The target was the Co2+/Mg2+ efflux protein ApaG from Flavobacteriales.

Target sequence: MTTALNSGIIISVDSRYEEKFSNPIAKLYLFSYGIRIENKNEGAIQLISRYWKITDSNTHEREVKGEGVIGEKPIIKPGESYTYRSSCDFTTDMGKMSGYYVMKNLESGLNFNVEIPEFSLIVPYKLN

Starting nanobody (VHH), numbered sequentially along the chain: EVQLVESGGGLVQAGGSLRLSCVASGITFSEFNGAWYRQPPGNERDWVATIVRDKIIYADSVKGRFTVSRDNAKNTLYLQMNSLEPEDTATYYCWDINDAIWGQGTLVTVSS

Here is the predicted structure of the unmutated complex.
């Protein structure tokens, strides 16, 4: 699990290899990742959009940009948390993800970026 | 709220074809990672196919007969089933890998 604090927002990431949905022979390695976003600010925030940089260990890179997460633009009240899970595929047995969320401070109306800490996605048999 | 709704099941003669639809709502469908499963009467759910972005992988039992496709504008995942056999009789389920959610299923019956 990887955790970072930025702009009064704590982001925690966990990841898991999804063996049942992967096929190494076809070069499909699927991981799921869980994100926990905790609002330590005194005002409510809203997640507006996300940016991901996804790097496969064979050096291929791609980007994902989109509105919200999992079809939502959650509002996170002061002291509350929001969690979701999603997935990412790789053509090799390891890679990494990093990025940021665009958040909106609902008191000021201003947007701000919250960095997502870089995390690795490694098939468990590679960790020994 | 994430929802998956399958449709297109029915009765078909062996050798025939059917196209199943899985309409997703409450998600950004361009990021949808999904699978088709089927549950034959009295049996456990069997994996049929997986789609992750533009990569599609099939179970050996359906390879060459079934085709998965998607239409992002309609938030829909399709399963085109050709050359159907009585052994393909099952309730077919769409699975959202990201959200760990099943649809309610659509029954396909293949008569000999």
């Amino acid at each position: 699990m990887t955790t970072a604090l930025n702009s009064g927002i704590i982001i925690s990431v966990d990841s898991r290899y999804e063996e049942k949905f992967s096929n190494p022979i076809a070069k499909l390695y699927l991981f799921s990742y869980g994100i926990r976003i905790e609002n330590k600010n005194e005002g409510a925030i809203q997640l507006i959009s996300r940016y991901w940089k996804i790097t496969d260990s064979n050096t291929h890179e791609r980007e994902v940009k989109g509105e919200g997460v999992i079809g939502e633009k959650p509002i996170i009240k002061p002291g509350e948390s929001y969690t979701y899970r999603s997935s990412c595929d790789f053509t090799t047995d390891m890679g990494k993800m990093s990025g940021y969320y665009v958040m909106k401070n609902l008191e000021s109306g201003l947007n701000f970026n919250v960095e997502i800490p870089e995390f690795s996605l490694i098939v468990p048999y590679k960790l020994n | 709220e994430v929802q998956l709704v399958e449709s297109g099941g029915g009765l078909v003669q062996a050798g025939g074809s059917l196209r199943l639809s899985c309409v997703a709502s409450g998600i950004t469908f361009s990021e949808f990672n999904g699978a088709w499963y089927r549950q034959p009467p009295g049996n456990e759910r069997d994996w049929v196919a997986t789609i992750v972005r533009d990569k599609i992988i099939y179970a050996d039992s359906v390879k060459g007969r079934f085709t998965v496709s998607r239409d992002n504008a309609k938030n829909t995942l399709y399963l085109q089933m050709n050359s159907l056999e009585p052994e393909d009789t099952a309730t077919y389920y769409c699975w959202d890998i990201n959200d760990a959610i099943w649809g309610q299923g659509t029954l396909v019956t293949v008569s000999s």

Nothing was measured in the laboratory, and every structure and outcome below was a computational prediction.

In trial 1, threonine in place of Gly26 in CDR1 made for a better predicted binder. The starting design had no reliable pose, whereas this variant acquired one, although Thr26 only grazed target Gly71. So slight a contact did not explain the gain; replacing flexible glycine may have steadied the loop. This variant became the working design.

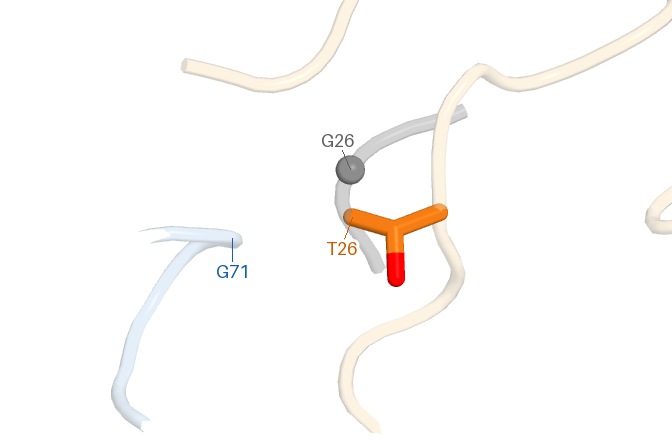
Threonine in place of Gly26 near target Gly71, with the old binder laid onto the new pose and the old side chain gray, the new orange and target residues blue. These views use one predicted model apiece and draw its polar contacts as dashes; the discussion ignores those that don't recur across predictions.

In trial 2, histidine in place of Asn98 in CDR3 was predicted to disfavor complex formation. Asn98 had hydrogen-bonded through its backbone to Ser86 and Ser87 on a target strand, and through its side chain to the Ser87 backbone. The variant could not be placed with confidence, perhaps because the ring fitted less readily than the amide in this setting, and it was dropped.

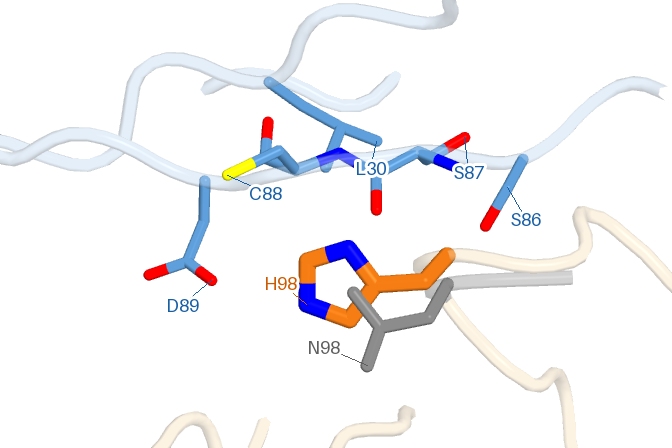
Histidine in place of Asn98, laid onto the earlier pose, with target Leu30 and Ser86 to Asp89.

In trial 3, leucine in place of Phe29 in CDR1, together with histidine in place of Asn98, was judged a large loss for predicted binding. Phe29 had rested on a hydrophobic patch formed by target Ile54, Val64 and Cys88. No dependable pose remained, and the drop exceeded that for His98 alone, suggesting that leucine added a cost. The pair was discarded.

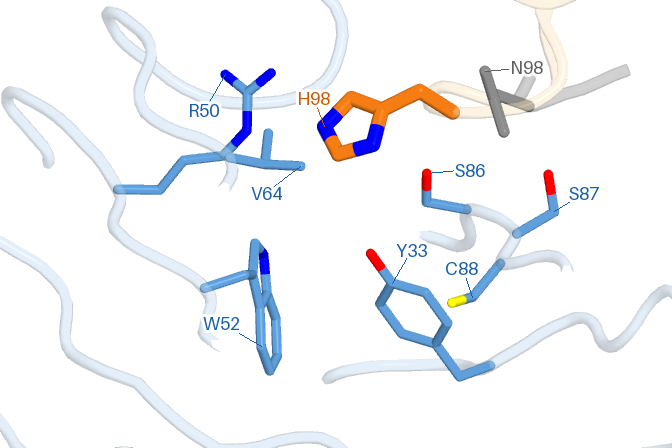
Histidine in place of Asn98, with target residues including Ser86, Ser87 and Cys88.

In trial 4, the binder carrying aspartate in place of Phe29 and tyrosine in place of Lys55 in CDR2 fell far short of the working design in predicted binding. Its pose was uncertain. Aspartate could have brought charge onto the hydrophobic patch, and tyrosine removed the amine that had hydrogen-bonded to the backbone of target Ala26. Either could have been responsible, and neither was kept.

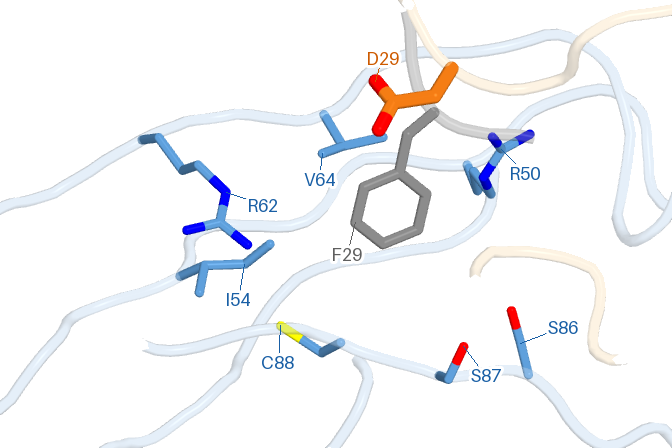
Aspartate in place of Phe29, with target residues including Ile54, Val64 and Cys88.

In trial 5, leucine in place of Phe29 with isoleucine in place of Val52 in CDR2 made for a much worse predicted binder. Val52 had nestled against target Leu28 and Asp89. Both mutations preserved hydrophobic character but altered shape, and the variant lacked a credible pose. Their effects could not be separated, and both were rejected.

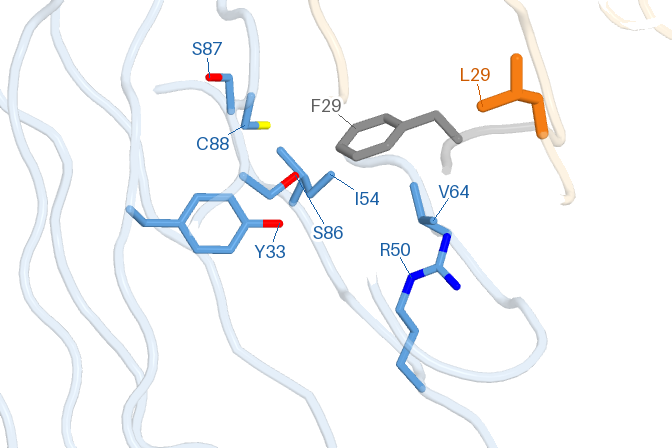
Leucine in place of Phe29, laid onto the earlier pose, with target residues including Ile54, Val64 and Cys88.

In trial 6, tyrosine in place of Arg53 in CDR2 with serine in place of Asn98 was predicted to strongly disfavor complex formation. Arg53 had formed a salt bridge with target Asp89 while lying against the like-charged Arg62. Tyrosine could not supply that charge, and serine may have been too short to reach the target's Ser87 backbone. No trustworthy pose emerged, and the working design stood.

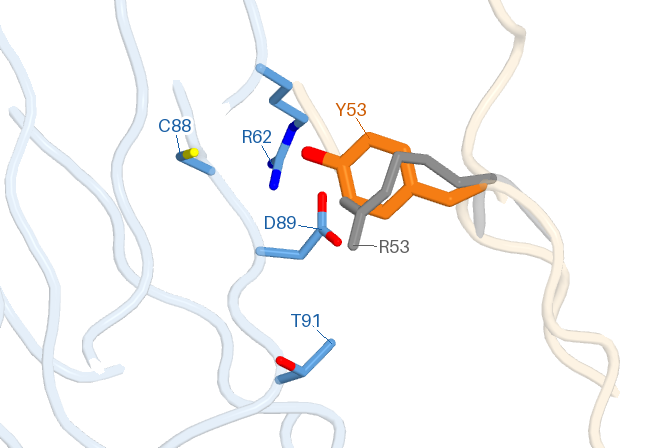
Tyrosine in place of Arg53, laid onto the earlier pose, with target Arg62, Cys88, Asp89 and Thr91.

In trial 7, histidine in place of Asn98 with methionine in place of Ala100, both in CDR3, was judged a large gain for predicted binding. His98 reproduced the asparagine's hydrogen bonds to target Ser86 and Ser87. Where Ala100 had only brushed Ser87, the long, flexible Met100 lay across target Glu18, Ser32 and Ser87, and binder Val2 also met target Ile70. Because His98 alone had been unfavorable, the comparison pointed to methionine as the source of the gain, leaving open whether histidine helped alongside it. Both entered the working design.

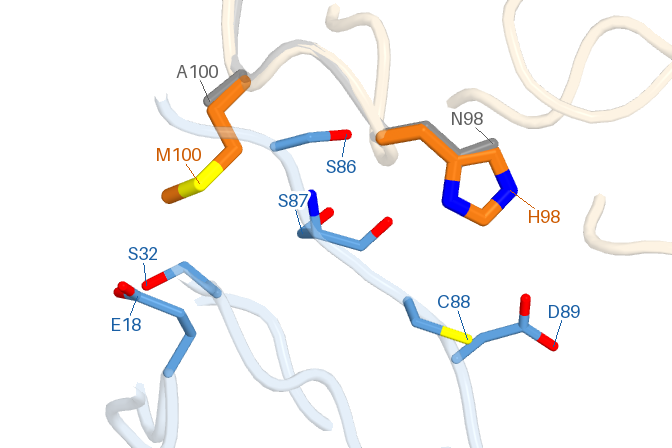
Histidine in place of Asn98 and methionine in place of Ala100, with target Glu18, Ser32 and Ser86 to Asp89.

In trial 8, the binder carrying tyrosine in place of Ile57 in CDR2 was predicted to bind far less well than the working design. Ile57 had leaned on Asn23 and Ala26 in a target loop. Tyrosine stayed against Ala26 and hydrogen-bonded to its backbone but left Asn23, while binder Phe29 lost target Ile54 and Cys88 and binder Val2 lost Ile70. The bulky ring may have shifted the whole nanobody, and it was not retained.

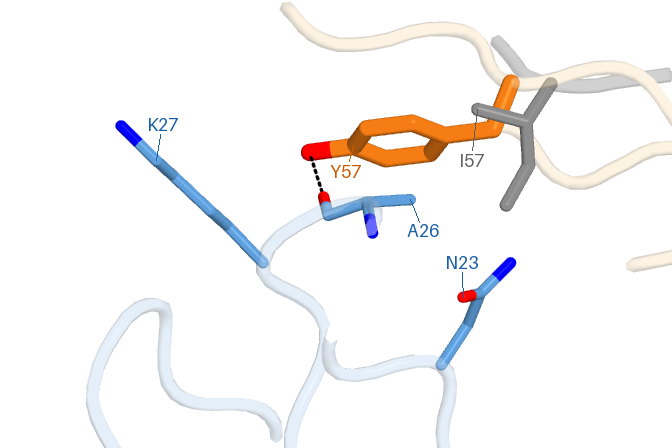
Tyrosine in place of Ile57, with target Asn23, Ala26 and Lys27.

In trial 9, aspartate in place of Arg53 made for a far worse predicted binder, with no well-defined pose. The reversal removed the positive charge near target Arg62, but it also put an acid where the salt bridge to Asp89 had been. Pairing with Asp89 apparently mattered more than repulsion from Arg62, and Arg53 stayed.

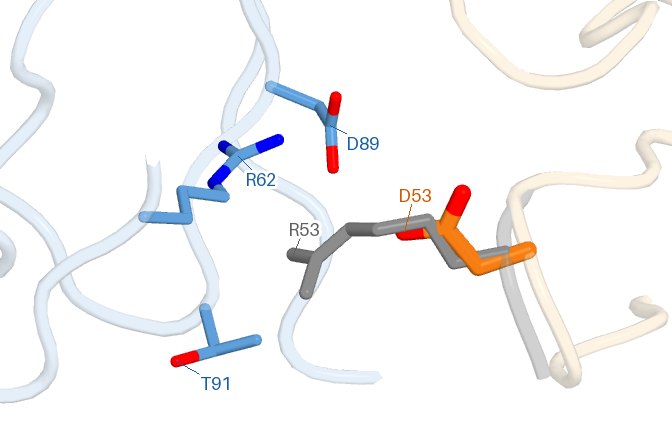
Aspartate in place of Arg53, with target Arg62, Asp89 and Thr91.

In trial 10, leucine in place of Ile97 in CDR3 was predicted to leave complex formation essentially unaffected. Both isomers sat against target Leu30 and hydrogen-bonded through their backbone to Ser87, suggesting tolerance of either branching pattern. Binder Lys55 lost its bond to the target's Lys27 backbone without evident cost. Ile97 was kept.

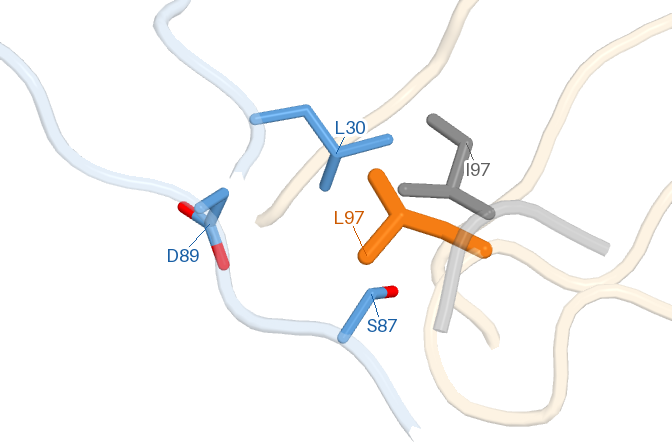
Leucine in place of Ile97, with target Leu30, Ser87 and Asp89.

In trial 11, threonine in place of Phe29 with histidine in place of Asn33, both in CDR1, was judged roughly neutral for predicted binding. Thr29 left the hydrophobic patch and only skimmed target Arg50, while neither residue at position 33 made a stable contact. Binder His98 exchanged its side-chain bond to the Ser87 backbone for one to target Asp89, and binder Val2 lost Ile70. The contacts did not clearly explain this tolerance, but Phe29 was evidently dispensable in this combination. The pair was not adopted.

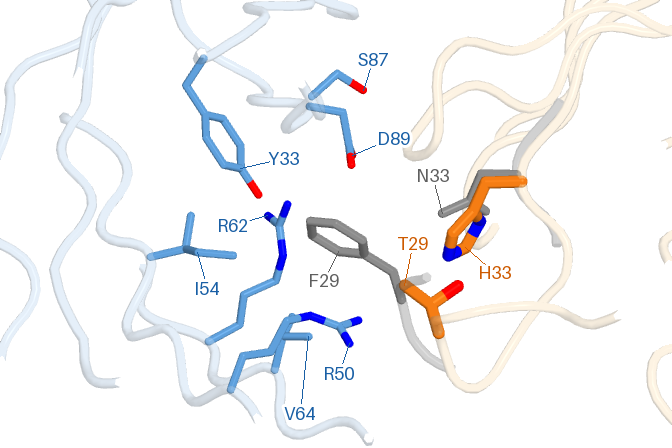
Threonine in place of Phe29 and histidine in place of Asn33, with target residues including Arg50, Ile54, Val64 and Asp89.

In trial 12, the binder carrying aspartate in place of Lys55 trailed the working design by a wide margin in predicted binding. Lys55 had donated hydrogen bonds to the backbone of target Ala26 and Lys27. A short carboxylate could not donate to those carbonyls and may have been repelled by them. The pose became unreliable, and the mutation was dropped.

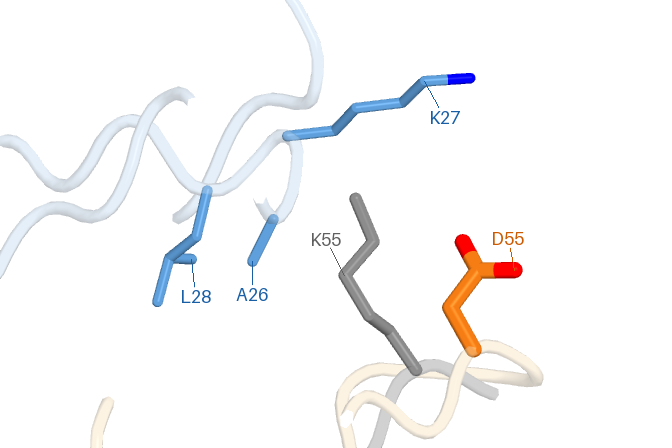
Aspartate in place of Lys55, with target Ala26, Lys27 and Leu28.

In trial 13, phenylalanine in place of Arg53 with glutamate in place of Ile57 made for a much worse predicted binder. The former removed the partner of target Asp89, and the latter put a charge where isoleucine had covered target Asn23 and Ala26. Without a convincing pose or separate variants, the loss could not be apportioned. Neither was carried forward.

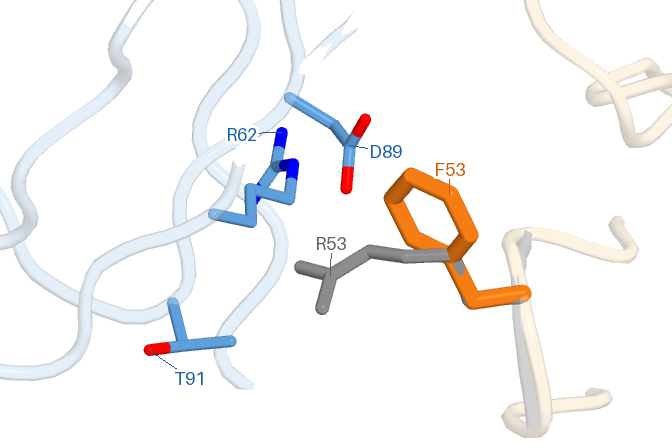
Phenylalanine in place of Arg53, laid onto the earlier pose, with target Arg62, Asp89 and Thr91.

In trial 14, isoleucine in place of both Thr28 in CDR1 and Met100 was predicted to strongly disfavor complex formation. Position 28 gave up its backbone hydrogen bond to target Arg50 and moved against Gly71, while binder Phe29 left Ile54, Val64 and Cys88. Ile100, shorter than methionine, lost target Glu18 and scarcely reached Ser32 and Ser87. Loosening at either loop could have contributed, and the pair was rejected.

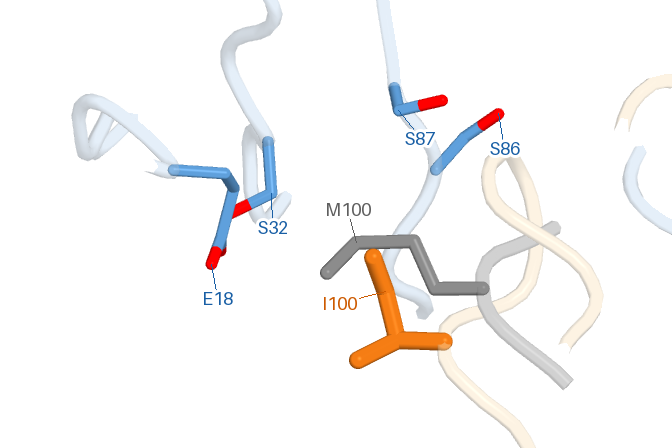
Isoleucine in place of Met100, with target Glu18, Ser32, Ser86 and Ser87.

In trial 15, leucine in place of Phe29 with lysine in place of Arg53 was judged a large loss for predicted binding. No secure pose was found, although position 53 remained positive. Lysine may have paired less well with target Asp89, but Leu29 had appeared in other unfavorable variants and could equally have been the cause. The working design was unchanged.

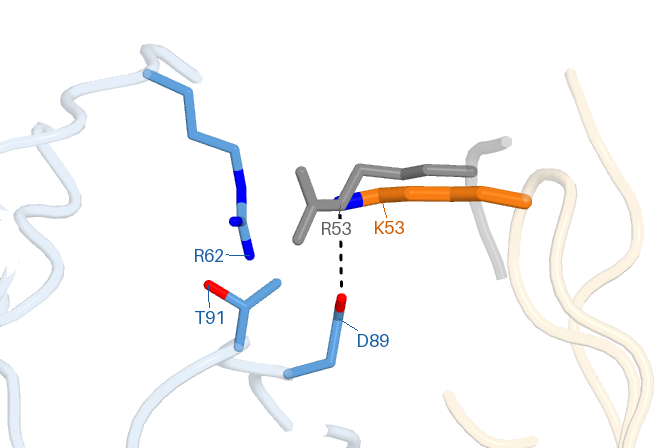
Lysine in place of Arg53, with target Arg62, Asp89 and Thr91.

In trial 16, the binder carrying arginine in place of Lys55 and methionine in place of Ile97 outperformed the working design in predicted binding. Arg55 preserved the hydrogen bonds to the target's Ala26 and Lys27 backbone. Met97 kept the contacts with target Leu30 and Ser87 and extended to Leu28 and Asp89. Binder Met100 gained target Phe21 and lost Ser32, and binder Val2 lost Ile70. Broader packing offered a plausible explanation, although neither mutation was tested alone. Both were retained.

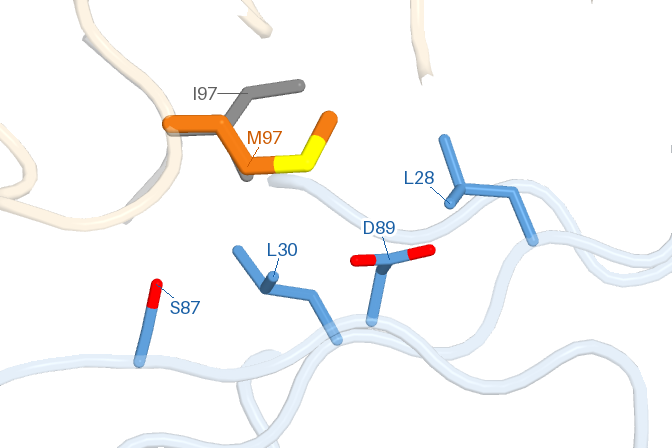
Methionine in place of Ile97, with target Leu28, Leu30, Ser87 and Asp89.

This variant, carrying Thr26, Arg55, Met97, His98 and Met100, was the best overall. It was predicted to bind far better than the starting design, with moderate confidence in the modelled interface.

Final sequence: EVQLVESGGGLVQAGGSLRLSCVASTITFSEFNGAWYRQPPGNERDWVATIVRDRIIYADSVKGRFTVSRDNAKNTLYLQMNSLEPEDTATYYCWDMHDMIWGQGTLVTVSS

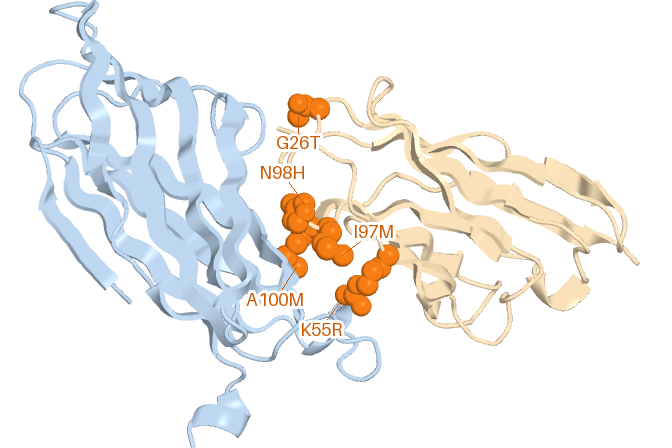
The final complex, with the target pale blue, the binder pale orange and side chains that differ from the start as orange spheres.

The predictions favored a CDR3 hydrogen-bonded to the target strand at Ser86 and Ser87 through binder positions 97 and 98, with long, flexible hydrophobic side chains nearby. Methionine at 100 had the clearest support. Position 97 accepted isoleucine, leucine or methionine against target Leu30, and histidine at 98 was favorable only in the company of Met100. In the final model, binder Tyr37, Trp95, Met100 and Trp102 gathered around Phe21 on a target helix, although those aromatic residues were never varied.

In CDR2, the predictions favored arginine at 53 facing target Asp89, lysine or arginine at 55 donating to the Ala26 and Lys27 backbone, and isoleucine at 57 against Ala26. In CDR1, they favored threonine over glycine at 26, while Phe29 against target Val64 appeared useful but not essential. They argued most directly against aspartate at 53 or 55 and tyrosine at 57. Leucine at 29 and isoleucine at 100 also accompanied large predicted losses, but only in combination with other mutations.